The target was a DUF86 domain-containing protein from Bacteroidales, possibly a single domain of it. The site was a largely helical surface where aromatic side chains lay among charged ones, many of them basic.

Target sequence: MDEYIEKHLYDVLLSINEVESYFPEGPKLFEEFRKEIILQRAVERNVEIMGEAINRILKIDPTFILPNARAIVNTRNKVIHGYDSVTTEFLWGLIIRHIPALKKDVLDLLNHPK

The starting design was a 70-residue minibinder: MPRVPRRTRRRLKRSFRSAFRRAKSPSQAMDIYLDGMDLIDSLDPNDDEFNELLDALHDEFHRFEERAAA

This is the structural model for those sequences.
Amino acid sequence: MDEYIEKHLYDVLLSINEVESYFPEGPKLFEEFRKEIILQRAVERNVEIMGEAINRILKIDPTFILPNARAIVNTRNKVIHGYDSVTTEFLWGLIIRHIPALKKDVLDLLNHPK
Amino acid sequence: MPRVPRRTRRRLKRSFRSAFRRAKSPSQAMDIYLDGMDLIDSLDPNDDEFNELLDALHDEFHRFEERAAA
Repeated sequence: MDEYIEKHLYDVLLSINEVESYFPEGPKLFEEFRKEIILQRAVERNVEIMGEAINRILKIDPTFILPNARAIVNTRNKVIHGYDSVTTEFLWGLIIRHIPALKKDVLDLLNHPK
Repeated sequence: MPRVPRRTRRRLKRSFRSAFRRAKSPSQAMDIYLDGMDLIDSLDPNDDEFNELLDALHDEFHRFEERAAA
């Protein structure tokens, strides 16, 4: 595996671990997350970092397959363009569904390098 | 180049609307939203198609919340 791609995969993993650290007992209720504005901004920031790292991988290898990355990359693009706010329910969906799936993909790649 | 046909996108939007209209609790609405995100992602849409479908999903979730708050 390209050493720069591997570095960017570690950057993705670090950002995922940071988001998970915000939920020491796991995420529980959307309505609780909805009330936590500072937490929402921290999650959004880490998703931006993830998306940037994934974009750098795709710049090196546009055929690189990372199945659960589209929602993350799209979040970064929305923030950079500044036209739509990232909604709280979308962030929650990333936390519950996409980030855990992405973590599995990243760990599988880092543990089985080519 | 379109990856999800227009007819399919219109069908999905109607499906989202129908599902949220049947939701009986905020918890069910969130499950519908999460399943909708998974479905959109599974179609491997281009960026414009992704944004179109996600906006529709978000709009239906927001309409549910307005009804639930009334």

Every structure and every effect on binding described here came from a computer prediction, and none was measured. The binder faced the target mainly with helix 2, helix 3 and the loop between them. Each round altered the best design so far, the incumbent, and substitutions were carried forward only when they improved on it.

## Round 1: positions 31 and 50

Asp31 to Gln with Phe50 to Arg was predicted to impair binding severely. Asp31, on helix 2, had no lasting contact, but Phe50, on helix 3, lay against the target's Arg70, Ala71, Asn74 and Phe90. The variant could not be placed reliably. Swapping a ring for a positive charge beside Arg70 seemed the likelier cause.

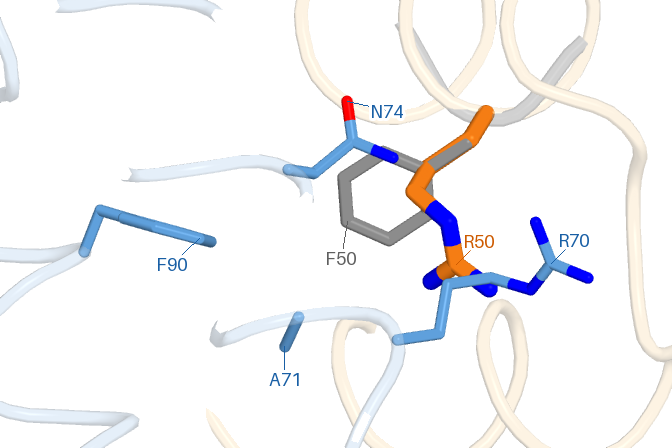
Phe50 to Arg overlaid on the earlier pose, with the old side chain gray, the new one orange, and target Arg70, Ala71, Asn74 and Phe90 blue. These views use one predicted model apiece and draw its polar contacts as dashes; the text goes by what most predictions agree on, which may be fewer bonds.

## Round 2: positions 47 and 58

Asp47 to Gly with His58 to Tyr made the modelled interaction much weaker. On helix 3, Asp47 had formed a salt bridge with target Arg70, while His58 had touched target Thr87 and hydrogen-bonded to Glu89. No dependable binding mode remained. Glycine may have loosened the helix, or tyrosine may have been too bulky.

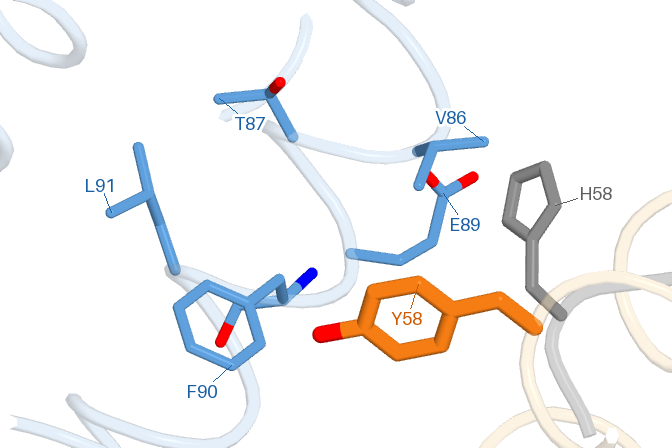
His58 to Tyr, with target Thr87, Glu89 and Phe90.

## Round 3: positions 51 and 54

Asn51 to Asp with Leu54 to Ile was predicted to improve binding greatly, and both were kept. Asn51, on helix 3, had only grazed target Asn74 and Lys78, whereas aspartate formed a salt bridge with Lys78. Position 54 rested on target Phe90 before and after. The new charge pair was a plausible explanation, although neither substitution was tried alone.

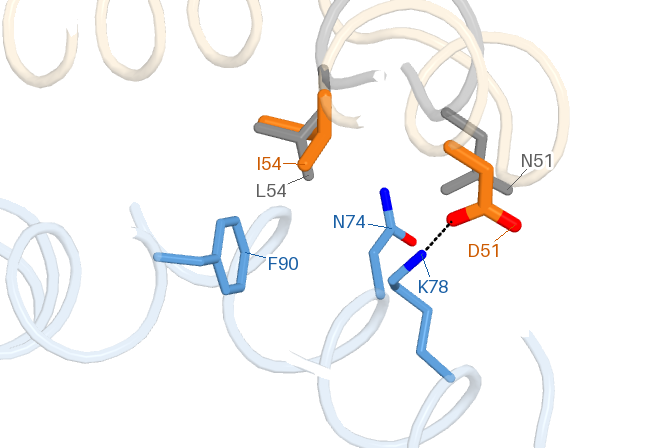
Asn51 to Asp and Leu54 to Ile, with target Asn74, Lys78 and Phe90.

## Round 4: positions 33 and 50

Tyr33 to His with Phe50 to Ser was predicted to be very harmful. Tyr33, on helix 2, had packed against target Glu89 and Phe90 and hydrogen-bonded to the latter's backbone. Binder Phe50 had also met Phe90. Smaller, more polar residues presumably left that ring poorly covered, and the binder's placement became uncertain.

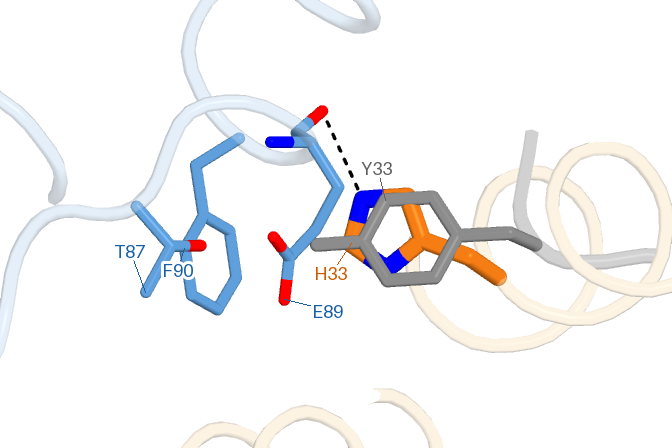
Tyr33 to His, with target Thr87, Glu89 and Phe90.

## Round 5: position 34

Leu34 to Tyr sharply weakened the modelled interaction. This helix 2 leucine had leaned on target Arg97, and with tyrosine no convincing complex formed. An arginine's hydrocarbon stem can offer a leucine a useful surface, and there may have been no room for a long, rigid ring.

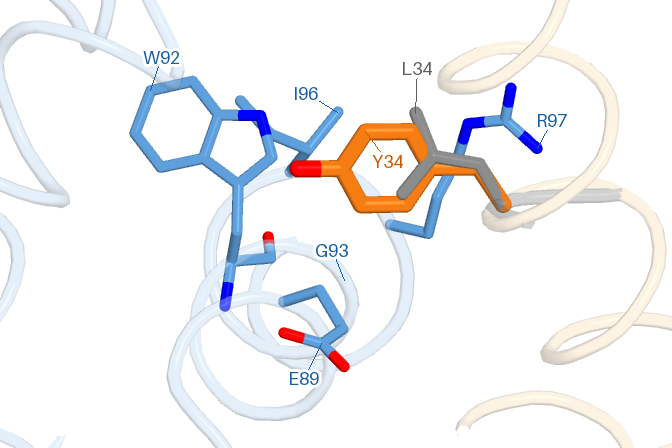
Leu34 to Tyr overlaid on the earlier pose, with target Trp92, Gly93, Ile96 and Arg97.

## Round 6: position 50

Phe50 to Asp was predicted to impair binding greatly. Aspartate kept none of the ring's contacts with target Ala71, Asn74 and Phe90. The binder shifted, and its His58 lost the hydrogen bond to target Glu89. This single substitution showed that position 50 mattered in itself, probably because a short carboxylate could not replace broad nonpolar packing.

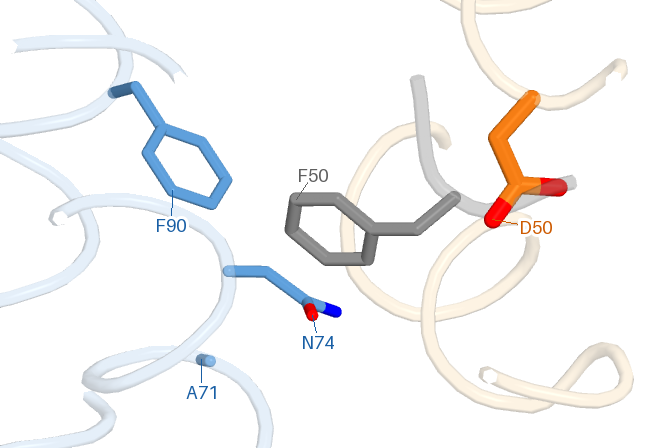
Phe50 to Asp, with target Ala71, Asn74 and Phe90.

## Round 7: position 65

With Glu65 to Gln, the modelled interaction got weaker. Late in helix 3, the glutamate had paired with target Arg34 while sitting near the like-charged Glu31. Glutamine only brushed those residues and target Phe30. The salt bridge was apparently worth more than relief from the repulsion.

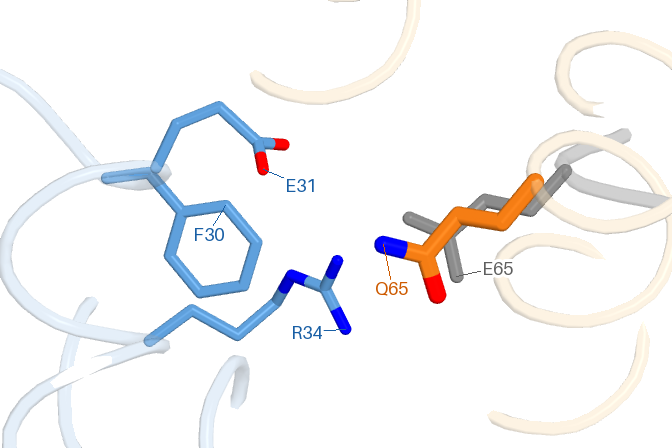
Glu65 to Gln, with target Phe30, Glu31 and Arg34.

## Round 8: positions 44 and 61

Asp44 to Met with Phe61 to Asn was predicted to be strongly harmful. In the loop, methionine gave up Asp44's salt bridge to target Arg70. On helix 3, Phe61 had packed against target Phe30 and Glu89, while asparagine scarcely reached Glu89. Binder His58 also lost its hydrogen bond. Either substitution could have done the damage.

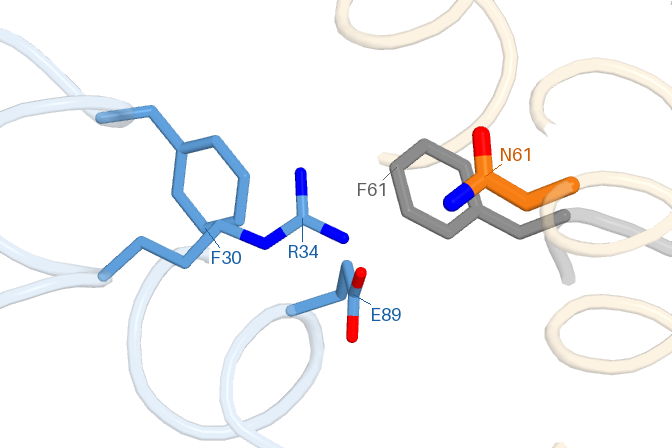
Phe61 to Asn, with target Phe30, Arg34 and Glu89.

## Round 9: positions 38 and 54

Asp38 to Pro with Ile54 to Gln was predicted to impair binding. Proline removed a salt bridge to target Arg97 and may have distorted helix 2. Glutamine still lay against target Phe90, though a polar amide generally suits a ring less well than isoleucine. A new hydrogen bond from binder Asp41 to target His98 evidently did not compensate.

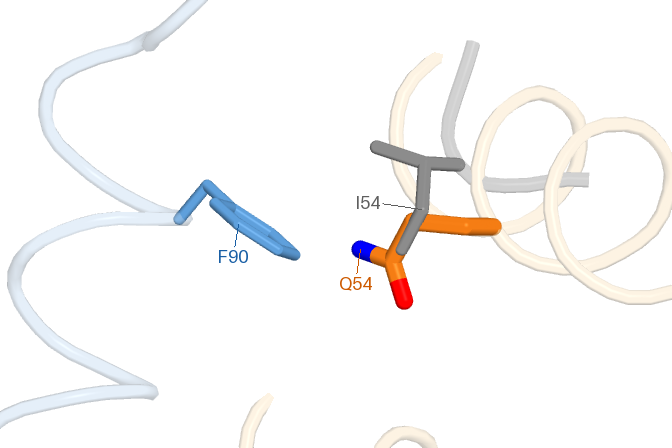
Ile54 to Gln, with target Phe90.

## Round 10: positions 3 and 35

Arg3 to Asn with Asp35 to Glu was predicted to be harmless but no better, so the incumbent stayed. Asparagine removed a positive charge in the N-terminal loop near target Arg70. On helix 2, Asp35's salt bridge with target Arg97 dwindled to a glancing contact, while binder Met30, Asp38 and Asp41 picked up interactions. Gains and losses may have cancelled.

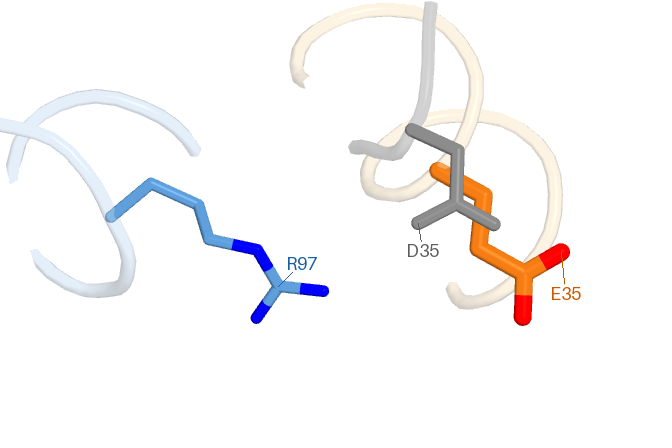
Asp35 to Glu, with target Arg97.

## Round 11: positions 4 and 5

Val4 to Ile with Pro5 to Ser made the modelled interaction stronger, giving a new incumbent. Neither loop position touched the target consistently, before or after. Binder Pro45 and Phe50 regained packing against target Arg70, which suggested an indirect effect, but the contacts did not explain how it arose.

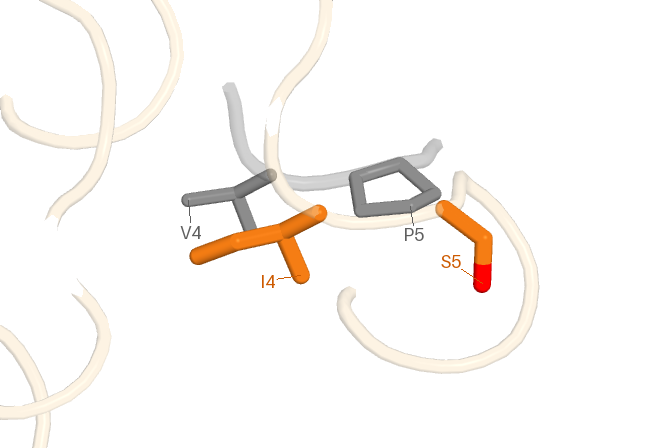
Val4 to Ile and Pro5 to Ser, with no target residue near enough to show.

## Round 12: positions 37 and 50

Met37 to Gln with Phe50 to Glu was predicted to be harmful. On helix 2, glutamine kept methionine's contacts with target Phe90 and Gly93 and added a hydrogen bond to the Phe90 backbone. Glutamate traded the ring's packing for salt bridges with target Arg70 and Lys78. Its longer reach might explain why the loss was milder than with aspartate, although the two designs also differed elsewhere.

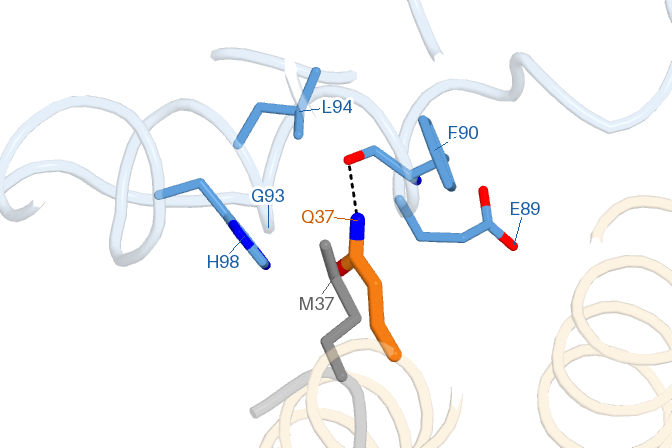
Met37 to Gln, with target Phe90, Gly93, Leu94 and His98.

## Round 13: position 35

Asp35 to Lys weakened the modelled interaction. The salt bridge to target Arg97 disappeared, and lysine found no steady partner, as might be expected of a positive charge near an arginine. The hydrogen bond to target His98 also passed from binder Asp38 to Asp41.

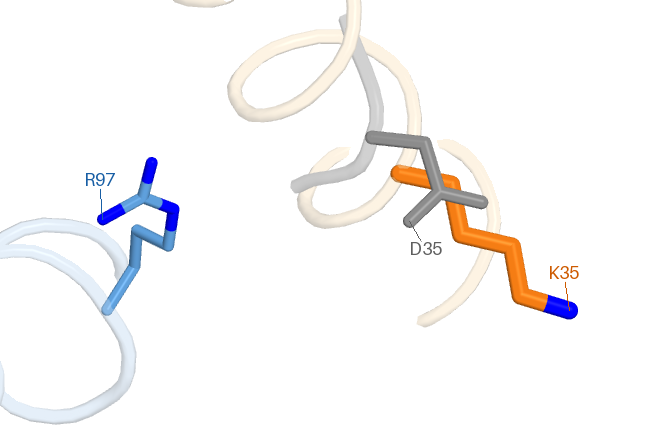
Asp35 to Lys, with target Arg97.

## Round 14: positions 31 and 58

Asp31 to Gln with His58 to Asn left predicted binding about the same, and neither was kept. The previously free position 31 now skimmed target Arg97. Asparagine lost histidine's hydrogen bond to target Glu89 and made only faint contacts around Thr87. Histidine therefore looked dispensable, and the tolerance of Gln31 pointed to Arg50 as the problem in round 1.

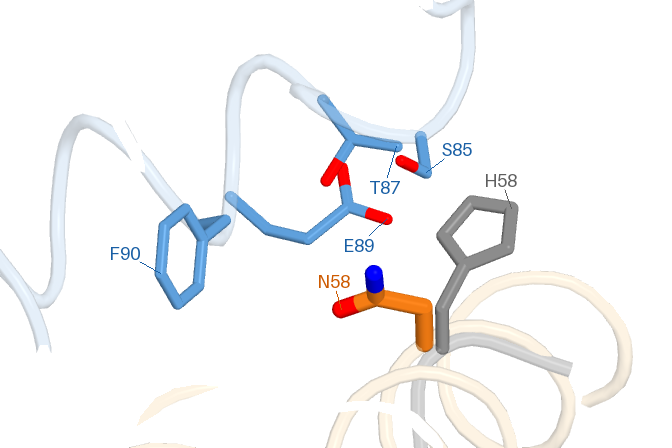
His58 to Asn, with target Ser85, Thr87, Glu89 and Phe90.

## Round 15: position 58

His58 to Ser was predicted to be helpful and joined the incumbent. Serine hardly reached target Thr87 and Glu89, but binder His62, one turn along helix 3, now packed against Glu89 and hydrogen-bonded to it. The small side chain may have let this neighbour take over on better terms.

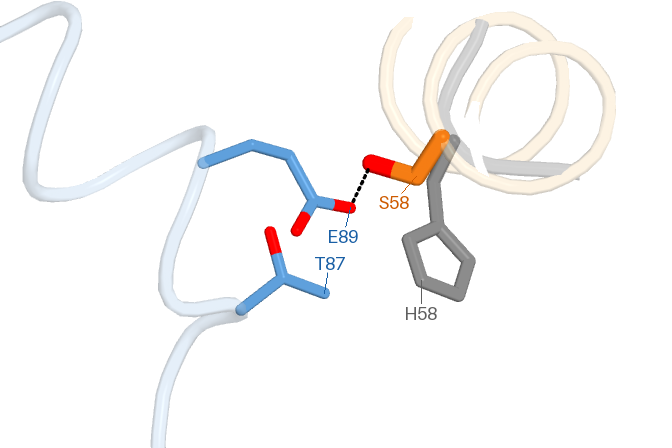
His58 to Ser, with target Thr87 and Glu89.

## Round 16: positions 41 and 65

Asp41 to Gly with Glu65 to Phe made the modelled interaction far weaker. By then Asp41, on helix 2, formed a salt bridge with target Arg70 and touched His98, while binder Glu65 still paired with target Arg34. Neither replacement held a contact. Losing charge pairs at both ends of the interface probably accounted for the drop.

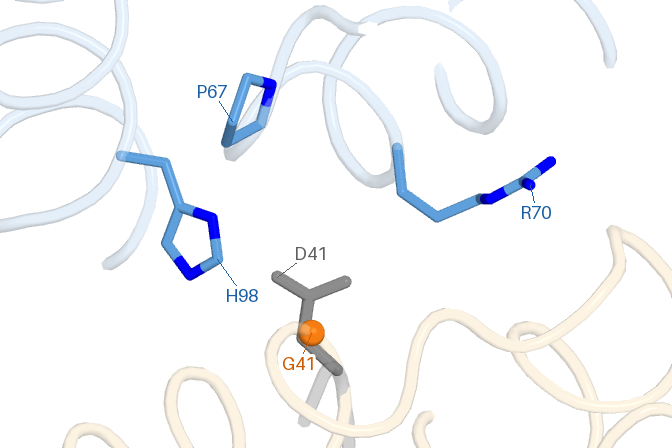
Asp41 to Gly, with target Pro67, Arg70 and His98.

## Round 17: positions 34 and 54

Leu34 to Asp with Ile54 to Phe was predicted to impair binding severely. The old side chains had rested on target Arg97 and Phe90 respectively, and the variant had no reliable placement. Aspartate may have sacrificed nonpolar packing despite its complementary charge, or phenylalanine may have crowded Phe90.

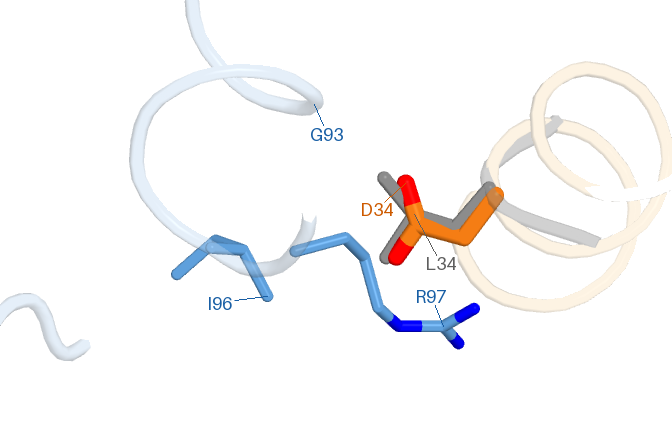
Leu34 to Asp overlaid on the earlier pose, with target Gly93, Ile96 and Arg97.

## Round 18: position 45

Pro45 to Val was predicted to be neutral and was not adopted. This loop position lost its packing against target Arg70 but kept its backbone hydrogen bond there. Binder Asp47 replaced Asp41 and Asp44 as that arginine's salt-bridge partner, suggesting that the nearby acids could stand in for one another.

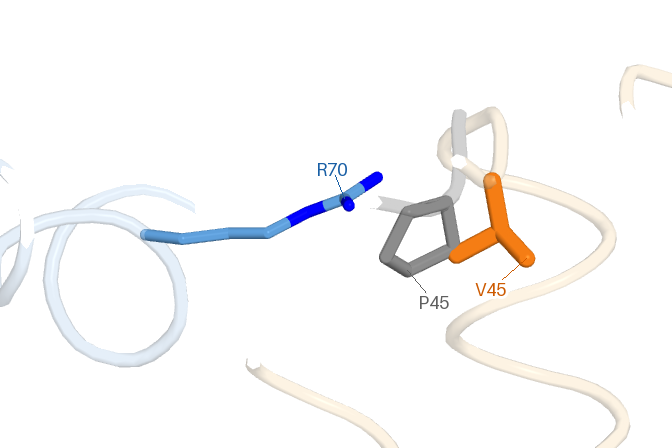
Pro45 to Val, with target Arg70.

## Round 19: positions 30 and 34

Met30 to Ile with Leu34 to Tyr was predicted to be highly harmful. Met30, on helix 2, had lain against target Phe30 and Trp92, and Leu34 against target Arg97. No trustworthy complex emerged. Tyr34 had done similar damage alone, so little could be learned about Ile30.

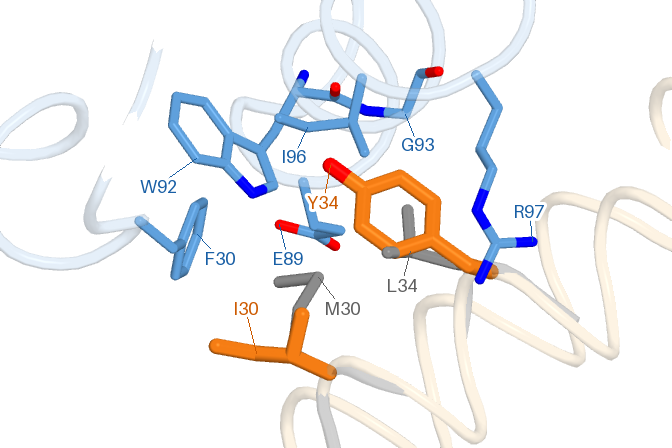
Met30 to Ile and Leu34 to Tyr overlaid on the earlier pose, with target Phe30, Trp92 and Arg97.

The best design came from round 15 and was predicted to bind far better than the start. It carried Val4 to Ile, Pro5 to Ser, Asn51 to Asp, Leu54 to Ile and His58 to Ser.

Final sequence: MPRISRRTRRRLKRSFRSAFRRAKSPSQAMDIYLDGMDLIDSLDPNDDEFDELIDALSDEFHRFEERAAA

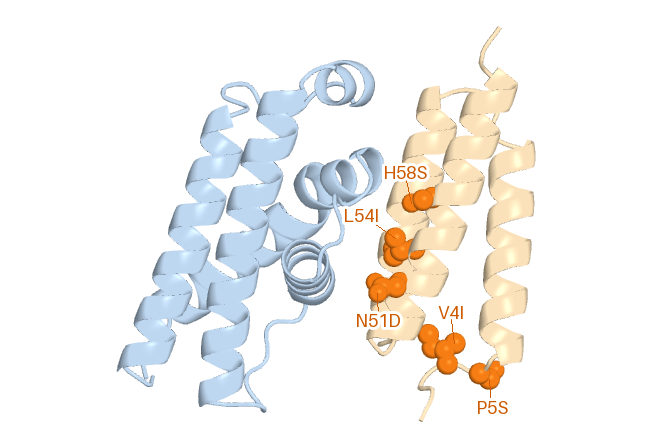
The final complex, with the target pale blue, the binder pale orange and the side chains changed from the start as orange spheres.

The predictions favored a nonpolar centre around target Phe90, built from binder Tyr33, Met37, Phe50 and Ile54, with Leu34 against target Arg97 and Met30 and Phe61 covering target Phe30. Single substitutions supported keeping a ring at 50 and leucine at 34, while evidence for the others came from pairs.

Around that centre, they favored acids facing the target's basic residues: Asp35 and Asp38 for Arg97, Asp41 and Asp44 for Arg70, Asp51 for Lys78, and Glu65 for Arg34. A small serine was preferred at 58, with His62 engaging target Glu89, and the Ile4 and Ser5 pair helped without direct contact. The predictions argued against tyrosine at 34, charged or small polar residues at 50, a positive charge at 35 and removal of the charge at 65.